Fitting a nanobody to the strand and helix of an acetyltransferase

The target was a GCN5-related N-acetyltransferase from Aquitalea, possibly a single domain of the full protein. The site lay along a beta strand at its N-terminus, together with a neighboring strand and one face of a nearby helix. The binder was a 126-residue nanobody. Every structure and outcome described here was computed, with no affinity measurements behind the predictions.

Target sequence: MTIIIRPANYQDVPALTALTEEMGYPSDSQALSERLTMLLGSPDLHQLWVAEIEGEVAGWLHAFWRPLLESPAAVEIGGLAVGLRWRRRGAGRALVHVAERWARTKGATTVTLRAAIHRDEAPDFYQHQGYQLSPGQKTFRKQLGDTH

Starting nanobody: QVQLVESGGGLVQAGDSLRLSCAASGRTFSRYAMGWFRQALGKEREFVAVITPSGDRTYYTDSVKGRFTISRDNAKNTVYLQMNSLKPEDTAVYYCARHRLNIVIVDGGPGEYDYWGQGTQVTVSS

The predicted pose of the binder on its target:
């Protein structure tokens, strides 16, 4: 069984929509296509790869360049999805490997991610690939309305 | 141990075509994806194309899409690169390489390949 890792393209929108919905993020295909357009339009800042198995898109990974004032720049994994029927076949590891390779080309010495607390299997997956759990952080959000 | 030998390079004019061949030794050729890379003088080796073990999928760097075609003949242990509409910017040493098993990284760096040919020079004059 051969896993193919390649850049995502616009023909992938149906598969990306299905995989993103399966991971718990209900997606409108139009909205996803618009977000994909933004990512593909900034390849120096964002990369999106897909994993293909047997001609099907089995997973995807989004990584982005994250410069910071107070610490060295890093690459962050913004999202990773592997279809339930394709799990435990190496697609996730292959996608992470490609993200780490891209990070090296950017001159980054670290690759980071934030896993949702309700994702029970994510810590083991990343720790088996040499990722270390860091201290927890709090997330604050504010909605910016159209009106003042 | 695998040996890869490229042939078919040469001097041509812009707009011309060339076909590169890469003969592989051994009995396991059909199990491996095969790639072409090129290296212009003073530059890093860059990905050109890759073909899956069965030949059913092919992938190209953007600058050669529509002009170059990778193919393979598993009965002859040979991979080909048909280069059409050649430009001076295509001038480089072209290398055949064997991808590591099980995972094919499209546009992957040289580290994804475990055996390399000696290279064949392609020179495109304006």
């Amino acid at each position: 069984m051969t896993i193919i890792i390649r850049p995502a393209n616009y023909q992938d929108v149906p598969a990306l929509t299905a995989l993103t919905e399966e991971m718990g993020y209900p997606s409108d295909s139009q909205a996803l296509s618009e977000r994909l357009t933004m990512l593909l339009g900034s390849p120096d800042l964002h990369q999106l790869w897909v994993a293909e198995i047997e001609g099907e898109v089995a997973g995807w990974l989004h990584a982005f360049w994250r410069p910071l004032l107070e610490s060295p720049a890093a690459v962050e994994i913004g999202g990773l999805a592997v279809g339930l029927r394709w799990r435990r076949r190496g697609a996730g590891r292959a996608l992470v490997h490609v993200a780490e390779r891209w990070a090296r080309t950017k001159g980054a010495t670290t690759v980071t991610l934030r896993a949702a607390i309700h994702r029970d299997e994510a810590p083991d997956f990343y720790q088996h690939q040499g990722y270390q759990l860091s201290p927890g952080q709090k997330t604050f959000r504010k909605q910016l309305g159209d009106t003042h | 141990q695998v040996q890869l030998v490229e042939s078919g390079g040469g001097l041509v004019q812009a707009g011309d075509s060339l076909r590169l061949s890469c003969a592989a030794s051994g009995r396991t050729f059909s199990r491996y994806a095969m790639g072409w890379f090129r290296q212009a003088l003073g530059k890093e080796r860059e990905f050109v194309a890759v073909i899956t073990p069965s030949g059913d999928r092919t992938y190209y760097t953007d600058s050669v899409k529509g002009r170059f075609t990778i193919s393979r003949d598993n009965a002859k242990n040979t991979v080909y690169l048909q280069m059409n509409s050649l430009k001076p910017e295509d001038t480089a040493v072209y290398y055949c390489a064997r991808h590591r098993l099980n995972i094919v990284i499209v546009d992957g760096g040289p580290g994804e390949y475990d055996y390399w040919g000696q290279g064949t020079q392609v020179t495109v004059s304006s």

Residues are numbered sequentially along each chain, without an antibody numbering scheme. In the starting model, the nanobody's CDR3 loop ran alongside the target's first strand, with N102, V104 and V106 making backbone hydrogen bonds to the target's I3 and I5. The binder's I103 and I105 reached toward the helix, where its E112 hydrogen-bonded to the target's H97. From CDR2, R57 and Y59 both met the target's E52. Each variant was built on the incumbent, the best design up to that point, and compared with it.

The first variant changed R to S at position 57 and Y to D at position 59. Predicted binding was far weaker, and the starting design stayed. R57 had formed a salt bridge with the target's E52, while Y59 had hydrogen-bonded to that residue and rested against the target's I4. The variant could not be placed reliably on the target. Removing a positive charge and adding a negative one near a glutamate was plausibly unfavorable, though the two mutations could not be judged separately.

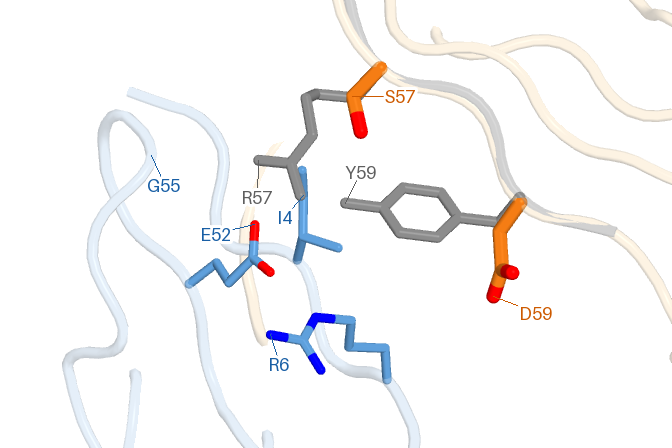
R to S at 57 and Y to D at 59, laid onto the earlier pose near the target's I4, R6 and E52, with old side chains in gray, new ones in orange and target residues in blue. The close-ups each come from a single predicted structure, whose polar contacts are dashed; the text counts only contacts that most of the models share.

In CDR3, I to V at position 103 was paired with I to Y at position 105. The pair was predicted to boost binding and became the incumbent. V103 touched the same target residues as before, I3 and A94. Y105 kept the isoleucine's contacts with the target's I5 and V98 and extended them to A94 and H97. A broad ring covering more of the helix was an appealing explanation, but the smaller residue at 103 may have contributed too.

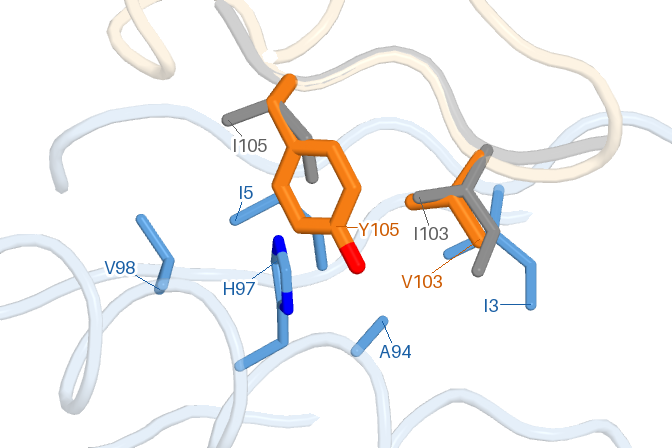
I to V at 103 and I to Y at 105, with the target's I3, I5, A94, H97 and V98.

Next came Y to R at position 105, which scored far below the incumbent. The tyrosine had lain across the target's I5, A94, H97 and V98, and with arginine no dependable pose emerged. That patch is largely nonpolar and offers no acidic partner, so it was probably a costly place to put a charge.

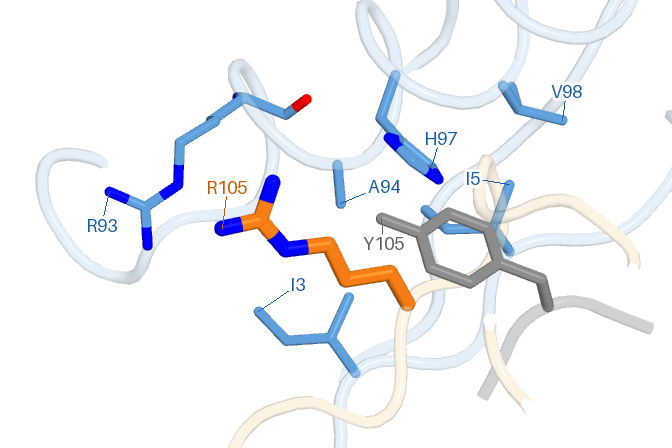
Y to R at 105, laid onto the earlier pose among the target's I3, I5, A94, H97 and V98.

Y to K at position 105 was predicted to destabilize the complex severely. Again the model gave no trustworthy arrangement to compare with the tyrosine's packing between strand and helix. Lysine has a long hydrocarbon stem, but it is flexible and ends in a charge, and it apparently suited this surface no better than arginine. Y105 stayed.

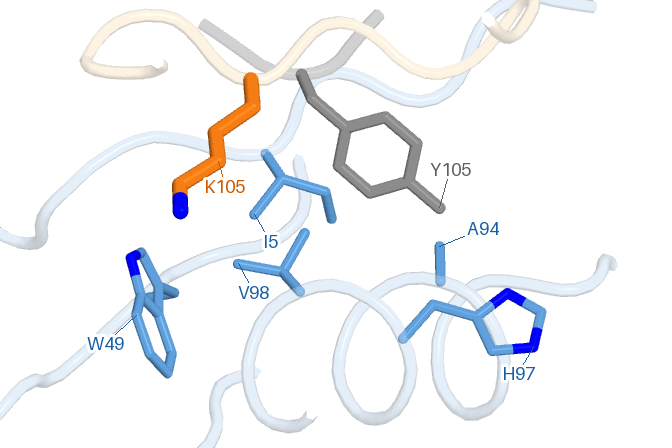
Y to K at 105, with the target's I5, A94, H97 and V98.

Back in CDR2, Y to F at position 59 gave stronger predicted binding and was carried forward. In the incumbent, Y59 had touched the target's I4 and R6 and hydrogen-bonded to its E52. Phenylalanine, which lacks the hydroxyl, kept only the I4 contact. Meanwhile the binder's R57 settled against I4 as well, although this brought it near the like-charged R6 of the target. The hydrogen bond was evidently dispensable, and better nonpolar cover for I4 may have outweighed its loss.

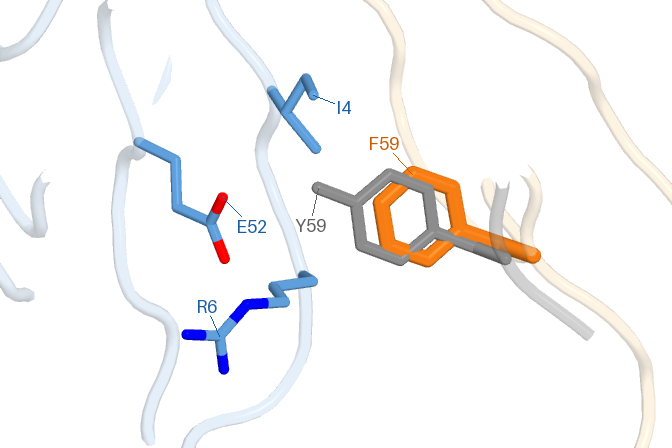
Y to F at 59, beside the target's I4, R6 and E52.

R to S at position 57, made on its own, was predicted to diminish binding, so arginine was retained. Serine only grazed the target's I4 and gave up the salt bridge to its E52. It also removed the close approach to the target's positive R6, but that relief seemingly did not repay the lost packing and charge pairing.

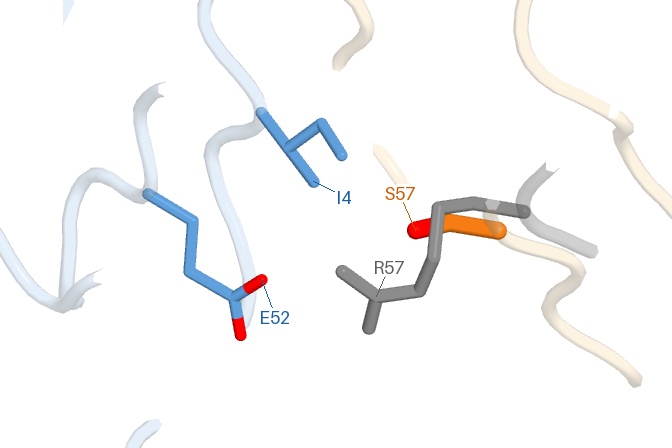
R to S at 57, with the target's I4 and E52.

Farther along CDR3, G to L at position 109 left predicted binding about the same, and the mutation was not kept. Glycine had scarcely reached the target's R101, whereas leucine lay against it. The binder's Y105 gained a hydrogen bond to the backbone of the target's A94, while the backbone of its G108 lost one to R101. There was room for a side chain here, but the gains and losses appeared to cancel.

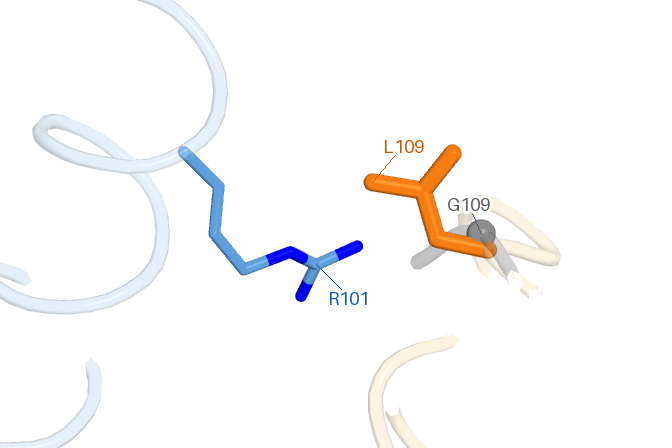
G to L at 109, next to the target's R101.

With V to L at position 106, the variant scored below the incumbent and was set aside. Leucine preserved the backbone hydrogen bond to the target's I5 and the contact with its R6, and added a contact with its I4. Elsewhere, the binder's Y105 bonded to the target's A94 backbone, and a salt bridge from the binder's D107 replaced G108's hydrogen bond to the target's R101. These contacts did not explain the decline. One possibility was that valine, which branches close to the backbone, better supported the extended shape needed for strand pairing.

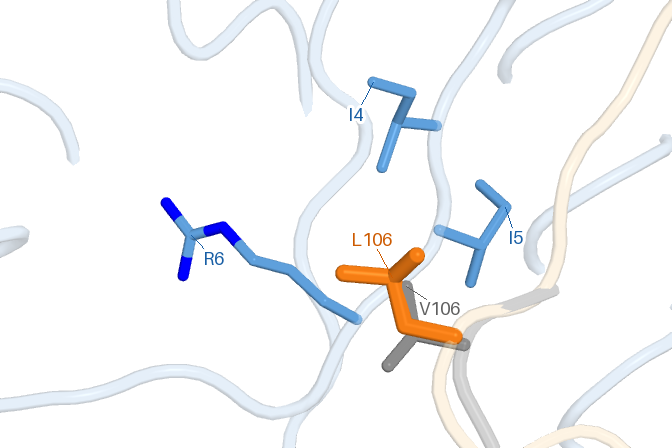
V to L at 106, along the target's I4, I5 and R6.

G to D at position 109 was predicted to stabilize the complex, and this variant took over as the incumbent. Where glycine had offered almost nothing, aspartate both leaned on the target's R101 and formed a salt bridge with it. The binder's D107 also paired with R101, G108 lost its bond there, and Y105 bonded to the target's A94 backbone. Those side effects had all appeared in the preceding variant without a net benefit. Since leucine at 109 had also made no difference, the negative charge was the likeliest source of the gain.

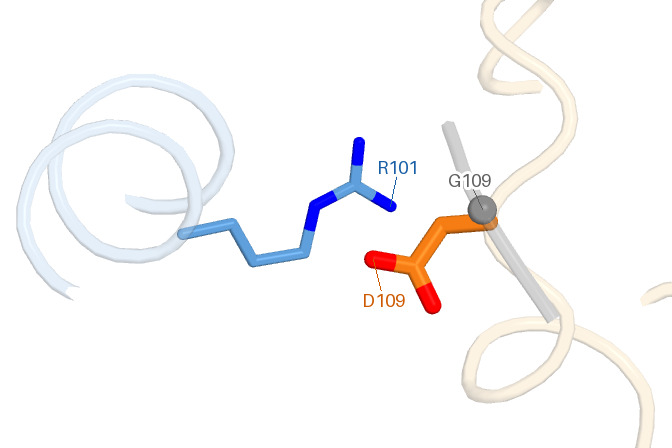
G to D at 109, next to the target's R101.

V to L at position 104 scored level with the incumbent, so valine remained. The backbone hydrogen bonds to the target's I3 and I5 survived, while the side chain traded contact with the target's T2 for its I4. The binder's R57 lost its own packing on I4. This looked like an even exchange at a position that worked mainly through its backbone.

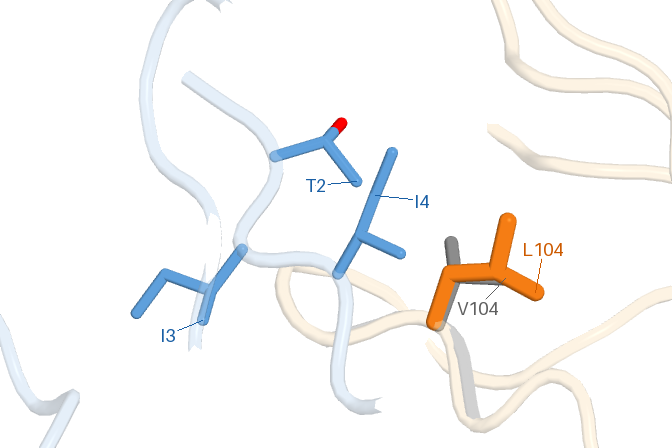
V to L at 104, with the target's T2, I3 and I4.

Changing D to S at position 107 had little effect on predicted binding, and aspartate was kept. Serine gave up the salt bridge to the target's R101 and touched its W49 instead, while the binder's V106 picked up the target's P7. The binder's E112 lost its salt bridge and packing with R101, and D109 lost its packing but kept its salt bridge. That surviving charge pair, with the new contacts, may have been enough.

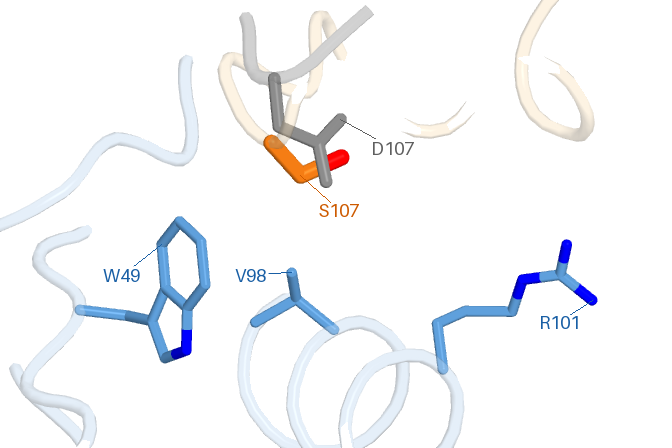
D to S at 107, among the target's W49, V98 and R101.

Another variant combined R to T at position 57 with V to P at position 103. It was predicted to diminish binding sharply and was dropped. R57 had engaged the target's I4 and E52, and V103 its I3 and A94, but the variant yielded no credible pose. Threonine could not supply the salt bridge, and proline tends to distort a paired strand, so either or both could have been responsible.

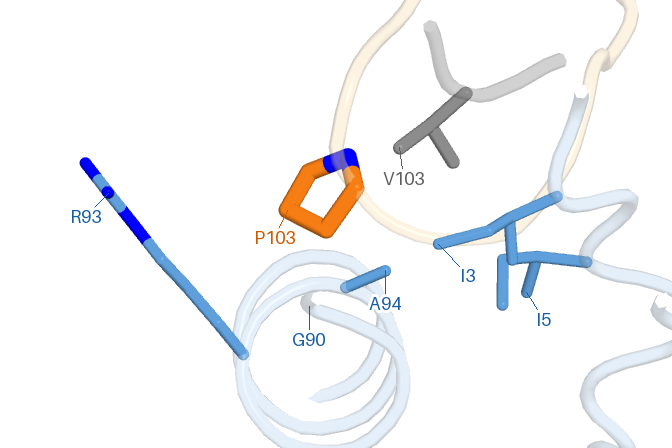
V to P at 103, laid onto the earlier pose near the target's I3, I5 and A94.

N to L at position 102 together with Y to W at position 105 scored far below the incumbent, which stayed in place. N102 had made a backbone hydrogen bond to the target's I3, and Y105 had covered the patch around the target's A94 while bonding to its backbone. The new complex was too uncertain for its contacts to be read. Tryptophan may have been too bulky, but the mutation at 102 prevented a firm conclusion.

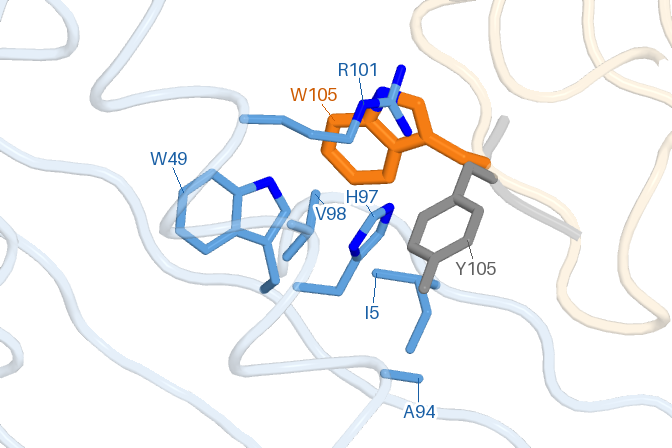
Y to W at 105, with the target's I5, W49, A94, H97, V98 and R101.

For Y to L at position 105 with V to S at position 106, predicted binding was much weaker, and neither was adopted. Leucine touched only the target's I5 and V98, losing H97 and both the packing and the hydrogen bond at A94. Serine kept the valine's contacts and added a hydrogen bond to the target's I5 backbone. The binder's V104 and E112 also lost packing on the target's T2 and R101, respectively. Reduced cover of the helix probably mattered, though serine's weaker preference for strands could have shared the blame.

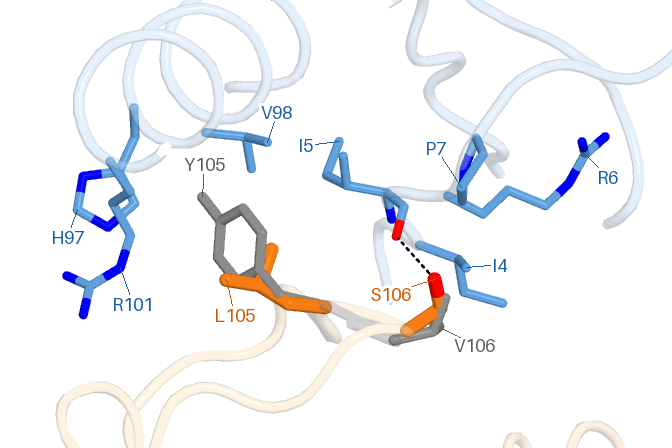
Y to L at 105 and V to S at 106, with the target's I5, R6, H97 and V98.

N to K at position 102 and V to I at position 103 were together predicted to destabilize the complex, leaving the incumbent unchanged. K102 kept the backbone bond to the target's I3, and I103 touched the target's I3 and A94 just as valine had. The binder's Y105, however, lost its hydrogen bond to the A94 backbone. The larger residue at 103 might have nudged the ring, but the contacts could not settle which mutation mattered.

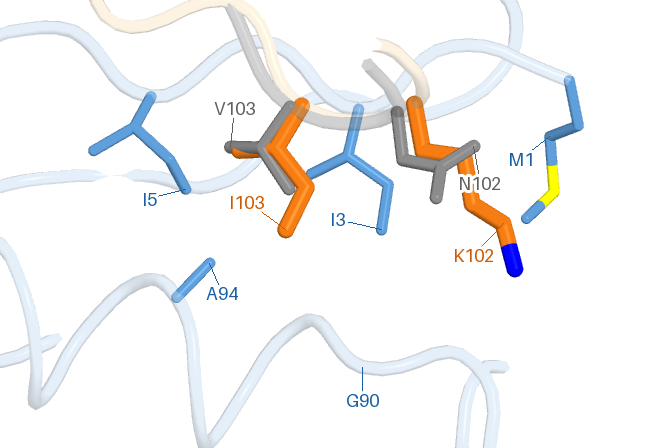
N to K at 102 and V to I at 103, near the target's M1, I3, I5 and A94.

The best design overall carried Y to F at position 59, I to V at position 103, I to Y at position 105 and G to D at position 109. Its predicted binding was far stronger than that of the starting nanobody, and its interface was modelled with confidence.

Final nanobody: QVQLVESGGGLVQAGDSLRLSCAASGRTFSRYAMGWFRQALGKEREFVAVITPSGDRTFYTDSVKGRFTISRDNAKNTVYLQMNSLKPEDTAVYYCARHRLNVVYVDGDPGEYDYWGQGTQVTVSS

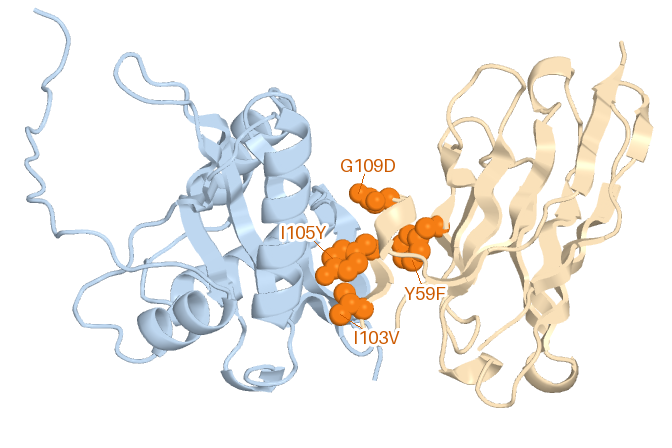
The whole final complex, with the target in pale blue, the nanobody in pale orange and the side chains that differ from the start as orange spheres.

Against this target, the predictions favored a CDR3 that paired its backbone with the target's I3 and I5 through positions 102, 104 and 106. The best design held asparagine at 102 and valine at 103, valine was preferred over leucine at 106, and either served at 104. Tyrosine at 105 fitted the patch formed by the target's I5, A94, H97 and V98. Aspartate at 109 was favored opposite the target's R101, while the one at 107 was replaceable. In CDR2, the predictions favored phenylalanine at 59 against the target's I4, and arginine at 57 reaching its E52. They argued against a positive charge at 105 and a short side chain at 57. Aspartate at 59, proline at 103, tryptophan or leucine at 105, serine at 106 and replacements at 102 also fared poorly, though each was seen only alongside another mutation.